Researcher: A glutamine on a strand of ferrous iron transport protein A, from Eubacteriales, meets two loops of this nanobody at once.

The target is MQSLWEMKVGESGTVKWMMGNSVVMEFLRRHEIKEGNLIRVFQKGKSGVIAGIGNRRFAIAGEVAERIKI

The starting nanobody is QVQLVESGGALVQPGGSLRLSCAASGFTLSDYFTRWYRQAPGKEREWVAAIGSSPSDATYEDSVKGRFTISRDDARNTVYLQMNSLKPEDTAVYYCAALDMNSPGNINESEIKTHWGQGTQVTVSS

Co-folded model of the target and the binder:
Amino acid sequence: MQSLWEMKVGESGTVKWMMGNSVVMEFLRRHEIKEGNLIRVFQKGKSGVIAGIGNRRFAIAGEVAERIKI
Amino acid sequence: QVQLVESGGALVQPGGSLRLSCAASGFTLSDYFTRWYRQAPGKEREWVAAIGSSPSDATYEDSVKGRFTISRDDARNTVYLQMNSLKPEDTAVYYCAALDMNSPGNINESEIKTHWGQGTQVTVSS
């Protein structure tokens, strides 16, 4: 099982589960970053990723991305 | 002051090659998501290429795959776009952009603080 942080650029994966601070997790879910949704990595930086769901794109800090399991 | 400066644009014949440079000052490029964009006359600015934390994590718009290569030299704080097999449809002003990845409160890409260069003109014409 890998996290969003470990995904390669261009890969897609279905979010299996997420863990962490409840305020952060609720914020992610409100933006459709949640269990069952297909997420794709578009760009990977030193400390974060650009990921997307459908037509929407998000910057996600590496520490948060590590807690999003694929 | 924070600045990105593109250079290397020129007039070339179809099939030719150019290397564009984008030099950053006032900030460290590797702390940012770095991309190349282009804008042809009368068209919207479009994404061309992006580079990750490693040069091997590069991605490209479909029409330039196999012809263009993005790279970065961290010691020179510079990102490059090598353009081979140039076509008339590649004619555009090319811009580099640096998107601040240290904005953990900004989840939407459109809200990320972005530095833009002034652009460099590439013209492919016989």

How do they fit together?

Modeller: Every structure and outcome here is a computed prediction, with nothing measured experimentally. Numbering runs sequentially along each chain, not by an antibody scheme. That glutamine, target Gln43, and the loop after it meet the binder's CDR1 and CDR2, while CDR3 pairs backbone to backbone with target Arg57 and Ala59.

Researcher: What do S103F and N108P do together in CDR3?

Modeller: The pair is computed to be favorable and becomes the baseline. Binder Ser103 has no stable contact, whereas Phe103 lies against target Ala59, Ile60 and Ala61, a nonpolar surface suited to its ring. Pro108, like the asparagine it replaces, only grazes the target. The ring is a plausible cause, but neither substitution is isolated.

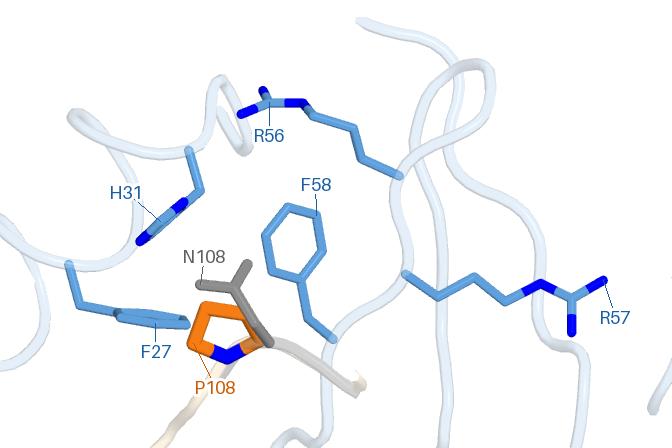
N108P near target Phe27, His31, Arg57 and Phe58, with the old side chain gray, the new one orange and target residues blue. Only one of the repeated predictions is pictured each time, with dashes for its possible hydrogen bonds; the discussion ignores those that don't recur across predictions.

Researcher: What about F33M in CDR1?

Modeller: It is computed to be unfavorable, so Phe33 stays. The ring covers target Gln43, Gly45, Gly48, Val49 and Ile50. Methionine trades Gly48 for Lys44, and a hydrogen bond from binder Ser30 to target Lys46 disappears. A flexible chain may fit this surface less snugly.

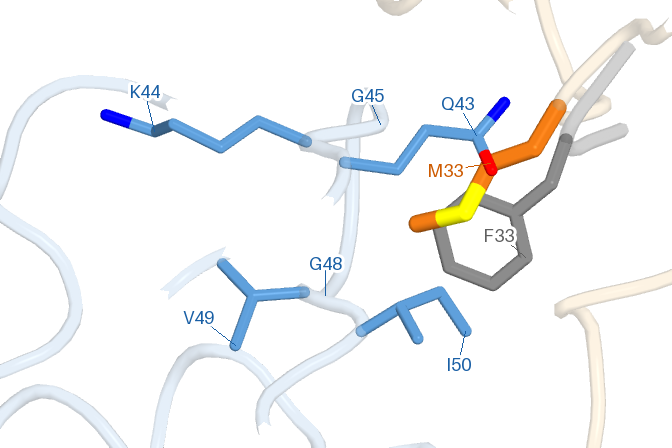
F33M beside target Gln43, Lys44, Gly45, Gly48, Val49 and Ile50.

Researcher: And E109M in CDR3?

Modeller: This mutant is computed to be neutral and is not kept. Both side chains rest against target Arg57, with the same backbone hydrogen bond, and methionine also reaches Ile50. The negative charge appears dispensable.

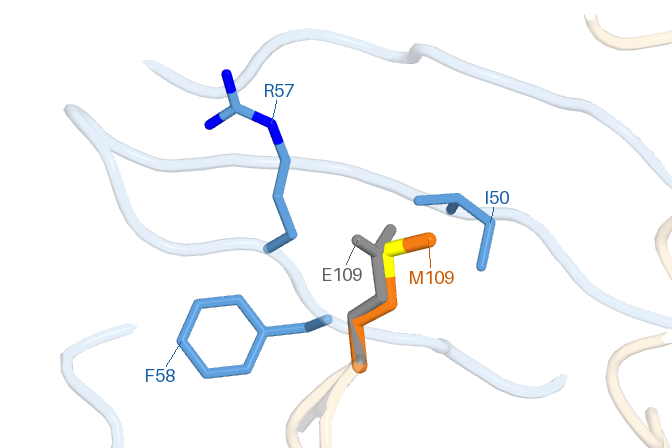
E109M with target Ile50, Arg57 and Phe58.

Researcher: How does E109A fare?

Modeller: Alanine is computed to be unfavorable. It still touches target Arg57 and keeps the backbone bond, so the contacts offer no clear explanation. A methyl group may simply cover less of the arginine.

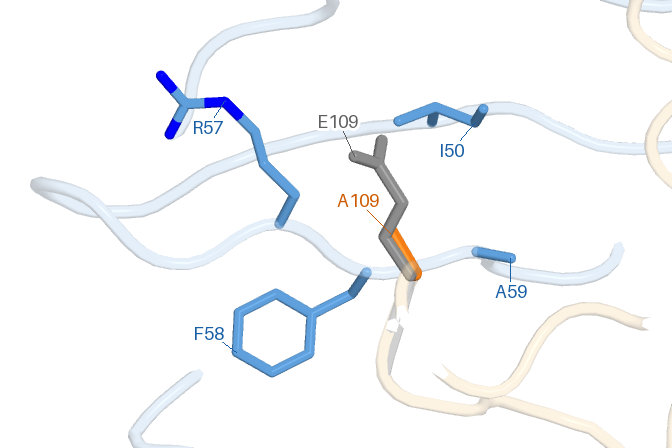
E109A with target Ile50, Arg57, Phe58 and Ala59.

Researcher: And E109D?

Modeller: That is computed to be unfavorable too, leaving Glu109 in place. Aspartate preserves the charge and both interactions with target Arg57. Since methionine is tolerated and both shorter residues fall behind, I infer that reach matters more than charge.

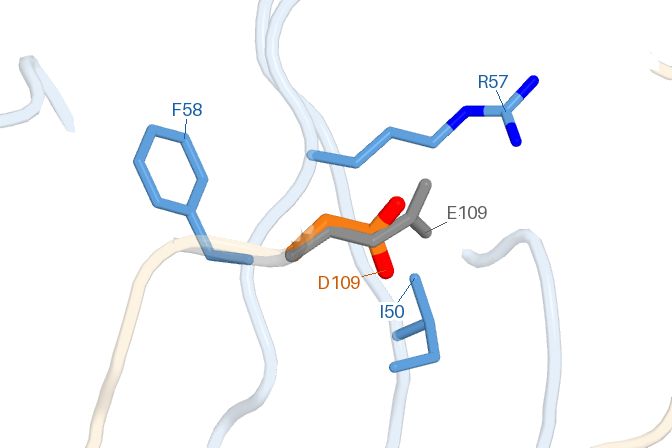
E109D with target Ile50, Arg57 and Phe58.

Researcher: What does I112L do, further along CDR3?

Modeller: It is computed to be favorable, and Leu112 joins the baseline. Either isomer sits against target Ala59, so no new partner explains the gain. Moving the branch away from the backbone may ease the fit.

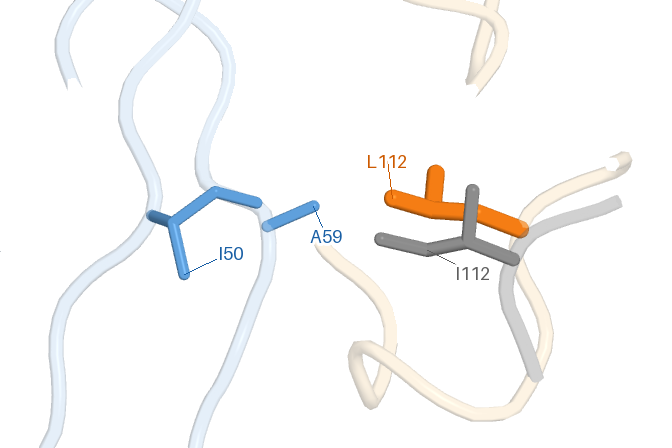
I112L beside target Ile50 and Ala59.

Researcher: How about M101L with I107L, both in CDR3?

Modeller: Together they are computed to be unfavorable and are dropped. Binder Met101 rests on target Gly45, whereas Leu101 only brushes Ser47 and Ala59. Position 107 keeps its backbone bond to Ala59, but binder Phe103 loses its packing across target Ala59 to Ala61. The loop seems to shift, though neither substitution can be blamed individually.

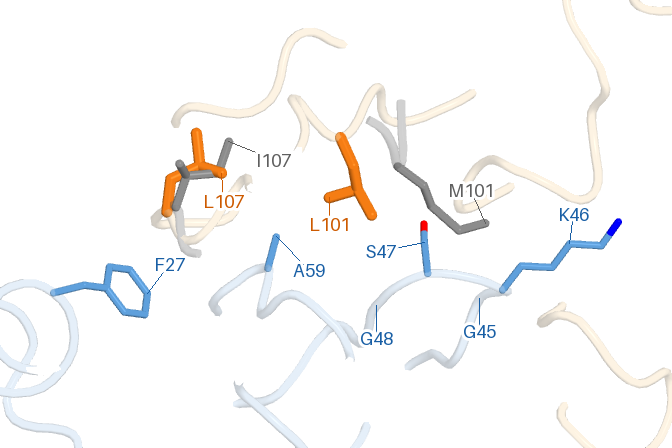
M101L and I107L with target Phe27, Gly45, Ser47 and Ala59.

Researcher: What happens with R35T in CDR1?

Modeller: This one is computed to be strongly unfavorable, so Arg35 remains. Threonine still hydrogen-bonds to target Gln43 and removes a positive charge near target Arg57, which might seem helpful. However, binder Phe33 loses target Gly48 and Val49, and the backbone of binder Ile51 loses its bond to Gln43. The long arginine may organize this whole patch.

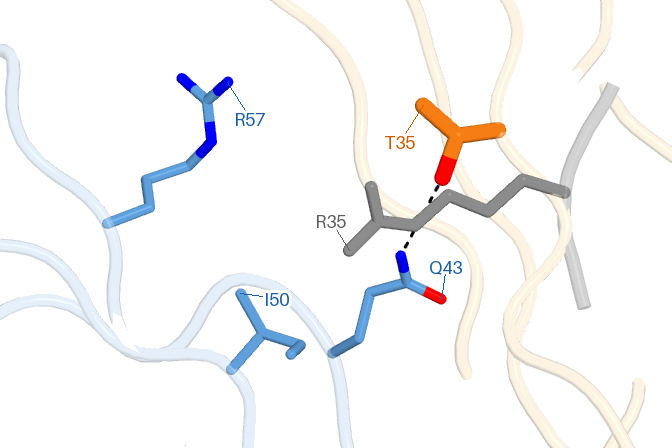
R35T with target Gln43, Ile50 and Arg57.

Researcher: And T34V next door?

Modeller: The swap is computed to make no real difference, and the baseline stands. Position 34 bonds to target Gln43 through its backbone, which valine can do without threonine's hydroxyl.

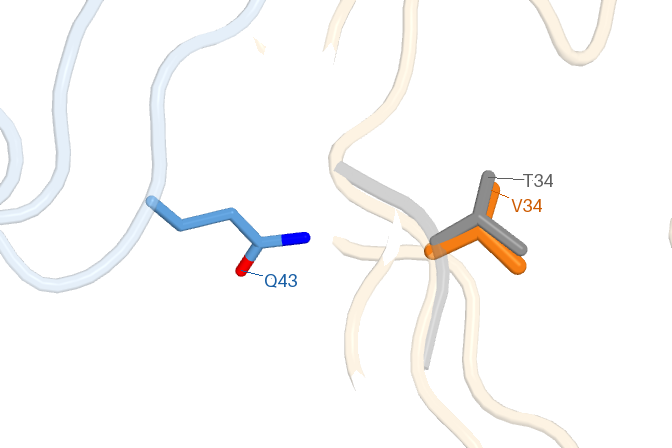
T34V beside target Gln43.

Researcher: What does M101E do in CDR3?

Modeller: Glutamate is computed to be neutral and is not adopted. It keeps methionine's contact with target Gly45 and adds hydrogen bonds to the backbone of Lys46 and Ser47. The cost of stripping water from a carboxylate may cancel their benefit.

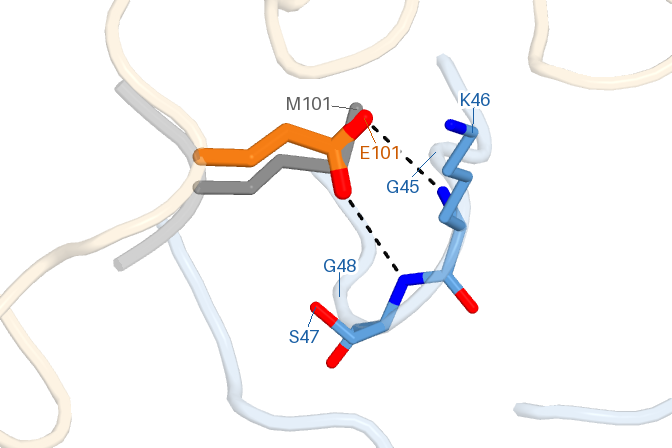
M101E with target Gly45, Lys46, Ser47 and Gly48.

Researcher: And S30Q in CDR1?

Modeller: It is computed to be level with the baseline, which keeps Ser30. Serine's hydrogen bond to target Lys46 gives way to a glancing contact, suggesting that this bond contributes little.

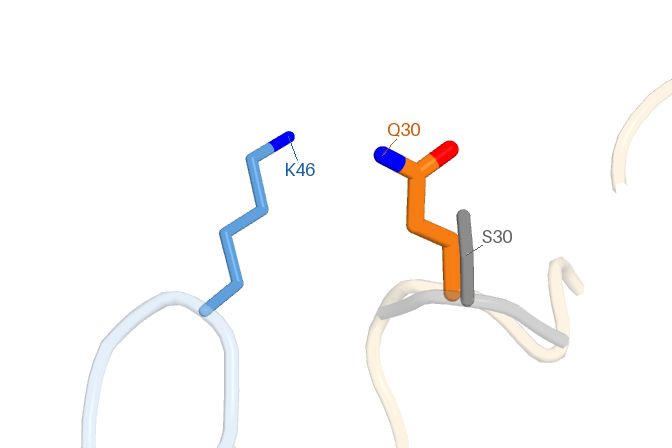
S30Q beside target Lys46.

Researcher: How does N106V in CDR3 fare?

Modeller: Valine is computed to be strongly favorable and enters the baseline. Binder Asn106 lies against target Phe27 and Ile60, while Val106 meets Phe27 and Leu28 on the helix. These greasy side chains offer an amide no good hydrogen-bond partners, so a compact nonpolar residue probably suits them much better.

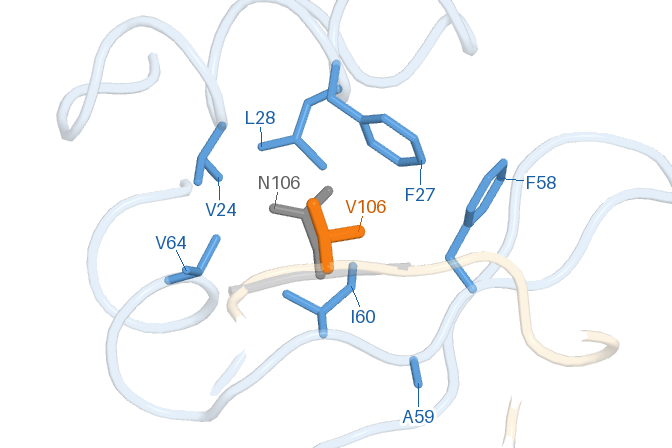
N106V among target Val24, Phe27, Leu28, Ile60 and Val64.

Researcher: What about F33I with R35V in CDR1?

Modeller: The combination is computed to be unfavorable and is set aside. Ile33 picks up target Lys44 but gives up Gly48 and Val49. Val35 loses arginine's hydrogen bond to target Gln43 and finds no lasting partner. The binder's backbone bonds to Gln43 also move from Thr34 and Ile51 to Ala50, Gly52 and Asp57. This mutant alone cannot separate the two effects.

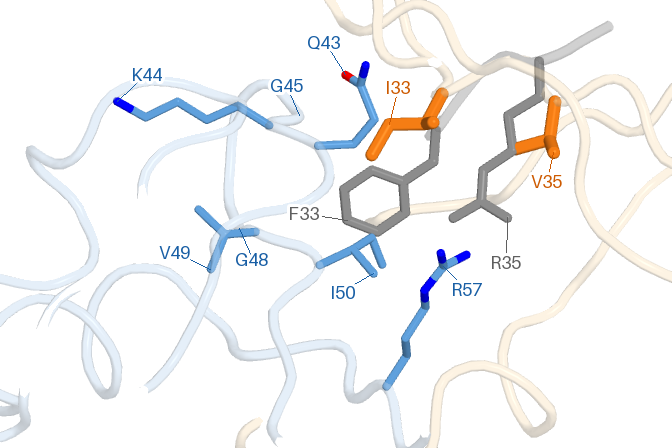
F33I and R35V with target Gln43, Gly48, Val49, Ile50 and Arg57.

Researcher: And F33I by itself?

Modeller: Alone it is computed to be neutral, which implicates R35V in the pair's decline. Phe33 stays. Isoleucine again gives up target Gly48 and Val49, but binder Met101 now covers them, perhaps compensating. Given the earlier F33M result, position 33 may prefer a less flexible hydrophobic group without requiring a ring.

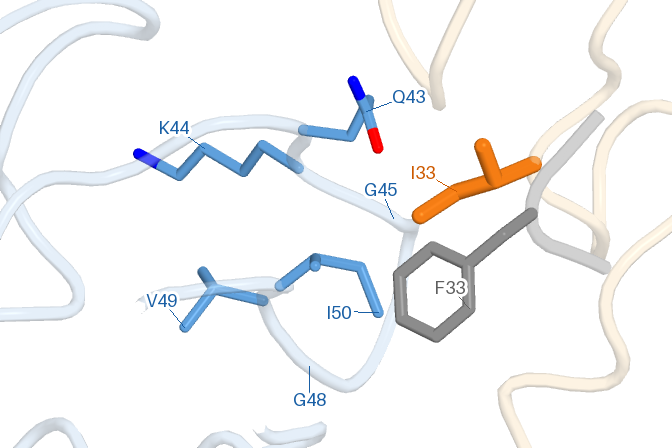
F33I beside target Gln43, Lys44, Gly45, Gly48, Val49 and Ile50.

Researcher: What does T34Q do in the same loop?

Modeller: No appreciable change is computed, and Thr34 is retained. The backbone bond to target Gln43 persists, as with valine, so the side chain seems to matter little.

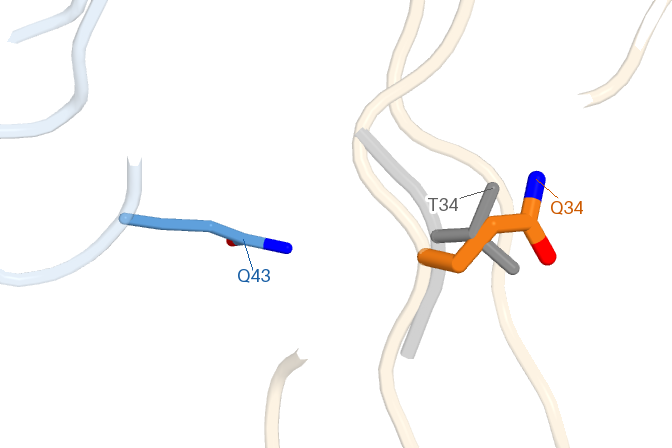
T34Q beside target Gln43.

Researcher: How about L112M in CDR3?

Modeller: Methionine is computed to be on a par with leucine, which stays. It keeps the contact with target Ala59 and extends to Ile50. Unlike isoleucine, neither residue branches next to the backbone, which may be why both suit this spot.

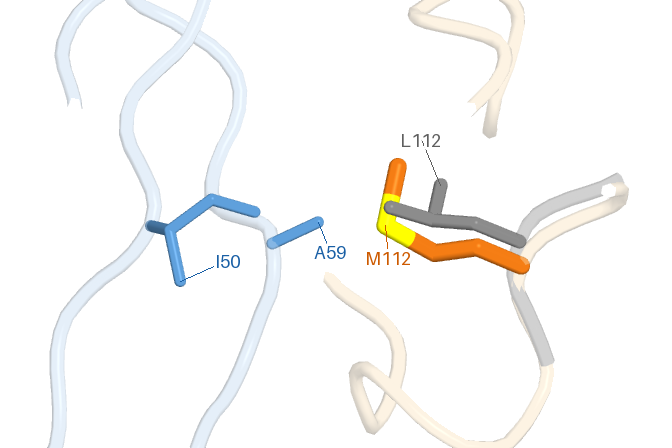
L112M beside target Ile50 and Ala59.

Researcher: And Y32A in CDR1?

Modeller: Removing the ring is computed to be neutral, and the baseline is unchanged. Neither tyrosine nor alanine makes a persistent target contact, consistent with a position outside the interface.

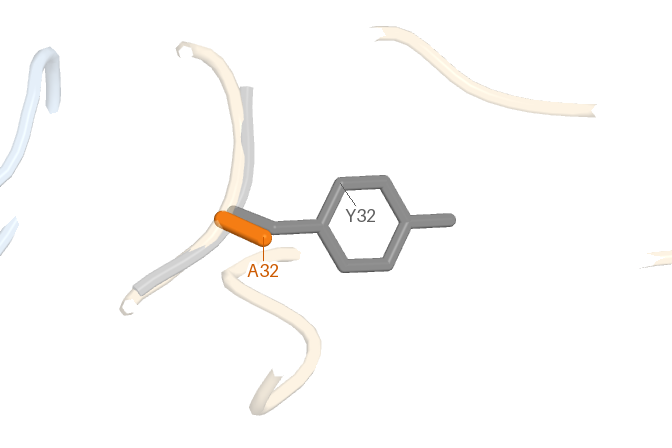
Y32A, with no target residue near enough to be drawn.

Researcher: Which design comes out best overall?

Modeller: The one carrying S103F, N106V, N108P and I112L. It is computed to be far more favorable than the start, with a confidently predicted interface in which binder Pro108 now rests against target Phe27 and Phe58.

Its sequence is QVQLVESGGALVQPGGSLRLSCAASGFTLSDYFTRWYRQAPGKEREWVAAIGSSPSDATYEDSVKGRFTISRDDARNTVYLQMNSLKPEDTAVYYCAALDMNFPGVIPESELKTHWGQGTQVTVSS

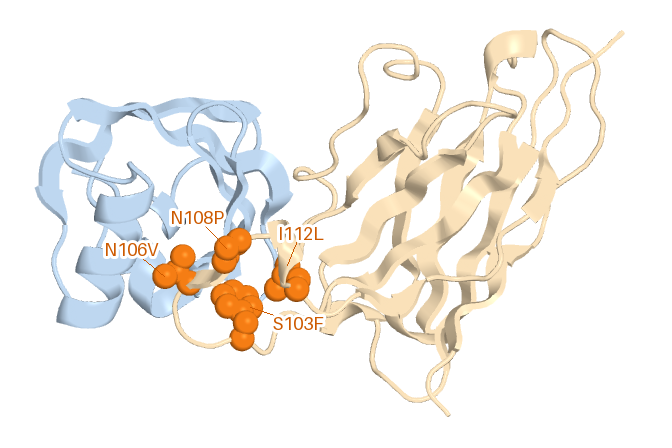
The whole final complex, with the target pale blue, the binder pale orange and side chains that differ from the start as orange spheres.

Researcher: So what does this target want from a binder?

Modeller: The predictions favor a CDR3 whose backbone, at positions 105, 107 and 109, pairs with target Ala61, Ala59 and Arg57, with nonpolar side chains alongside. Binder Val106 against target Phe27 and Leu28 is the clearest case, while Phe103 and Pro108 are supported as a pair. Position 112 does best with leucine or methionine, and 109 with a long side chain, charged or not.

Around target Gln43, they favor binder Arg35, despite the nearby like charge, and phenylalanine or isoleucine at 33. Binder positions 30, 32 and 34 tolerate the substitutions tried, and extra hydrogen bonds from 101 bring no predicted gain. The predictions argue against shortening 35 or 109, placing methionine at 33, or putting leucine at both 101 and 107.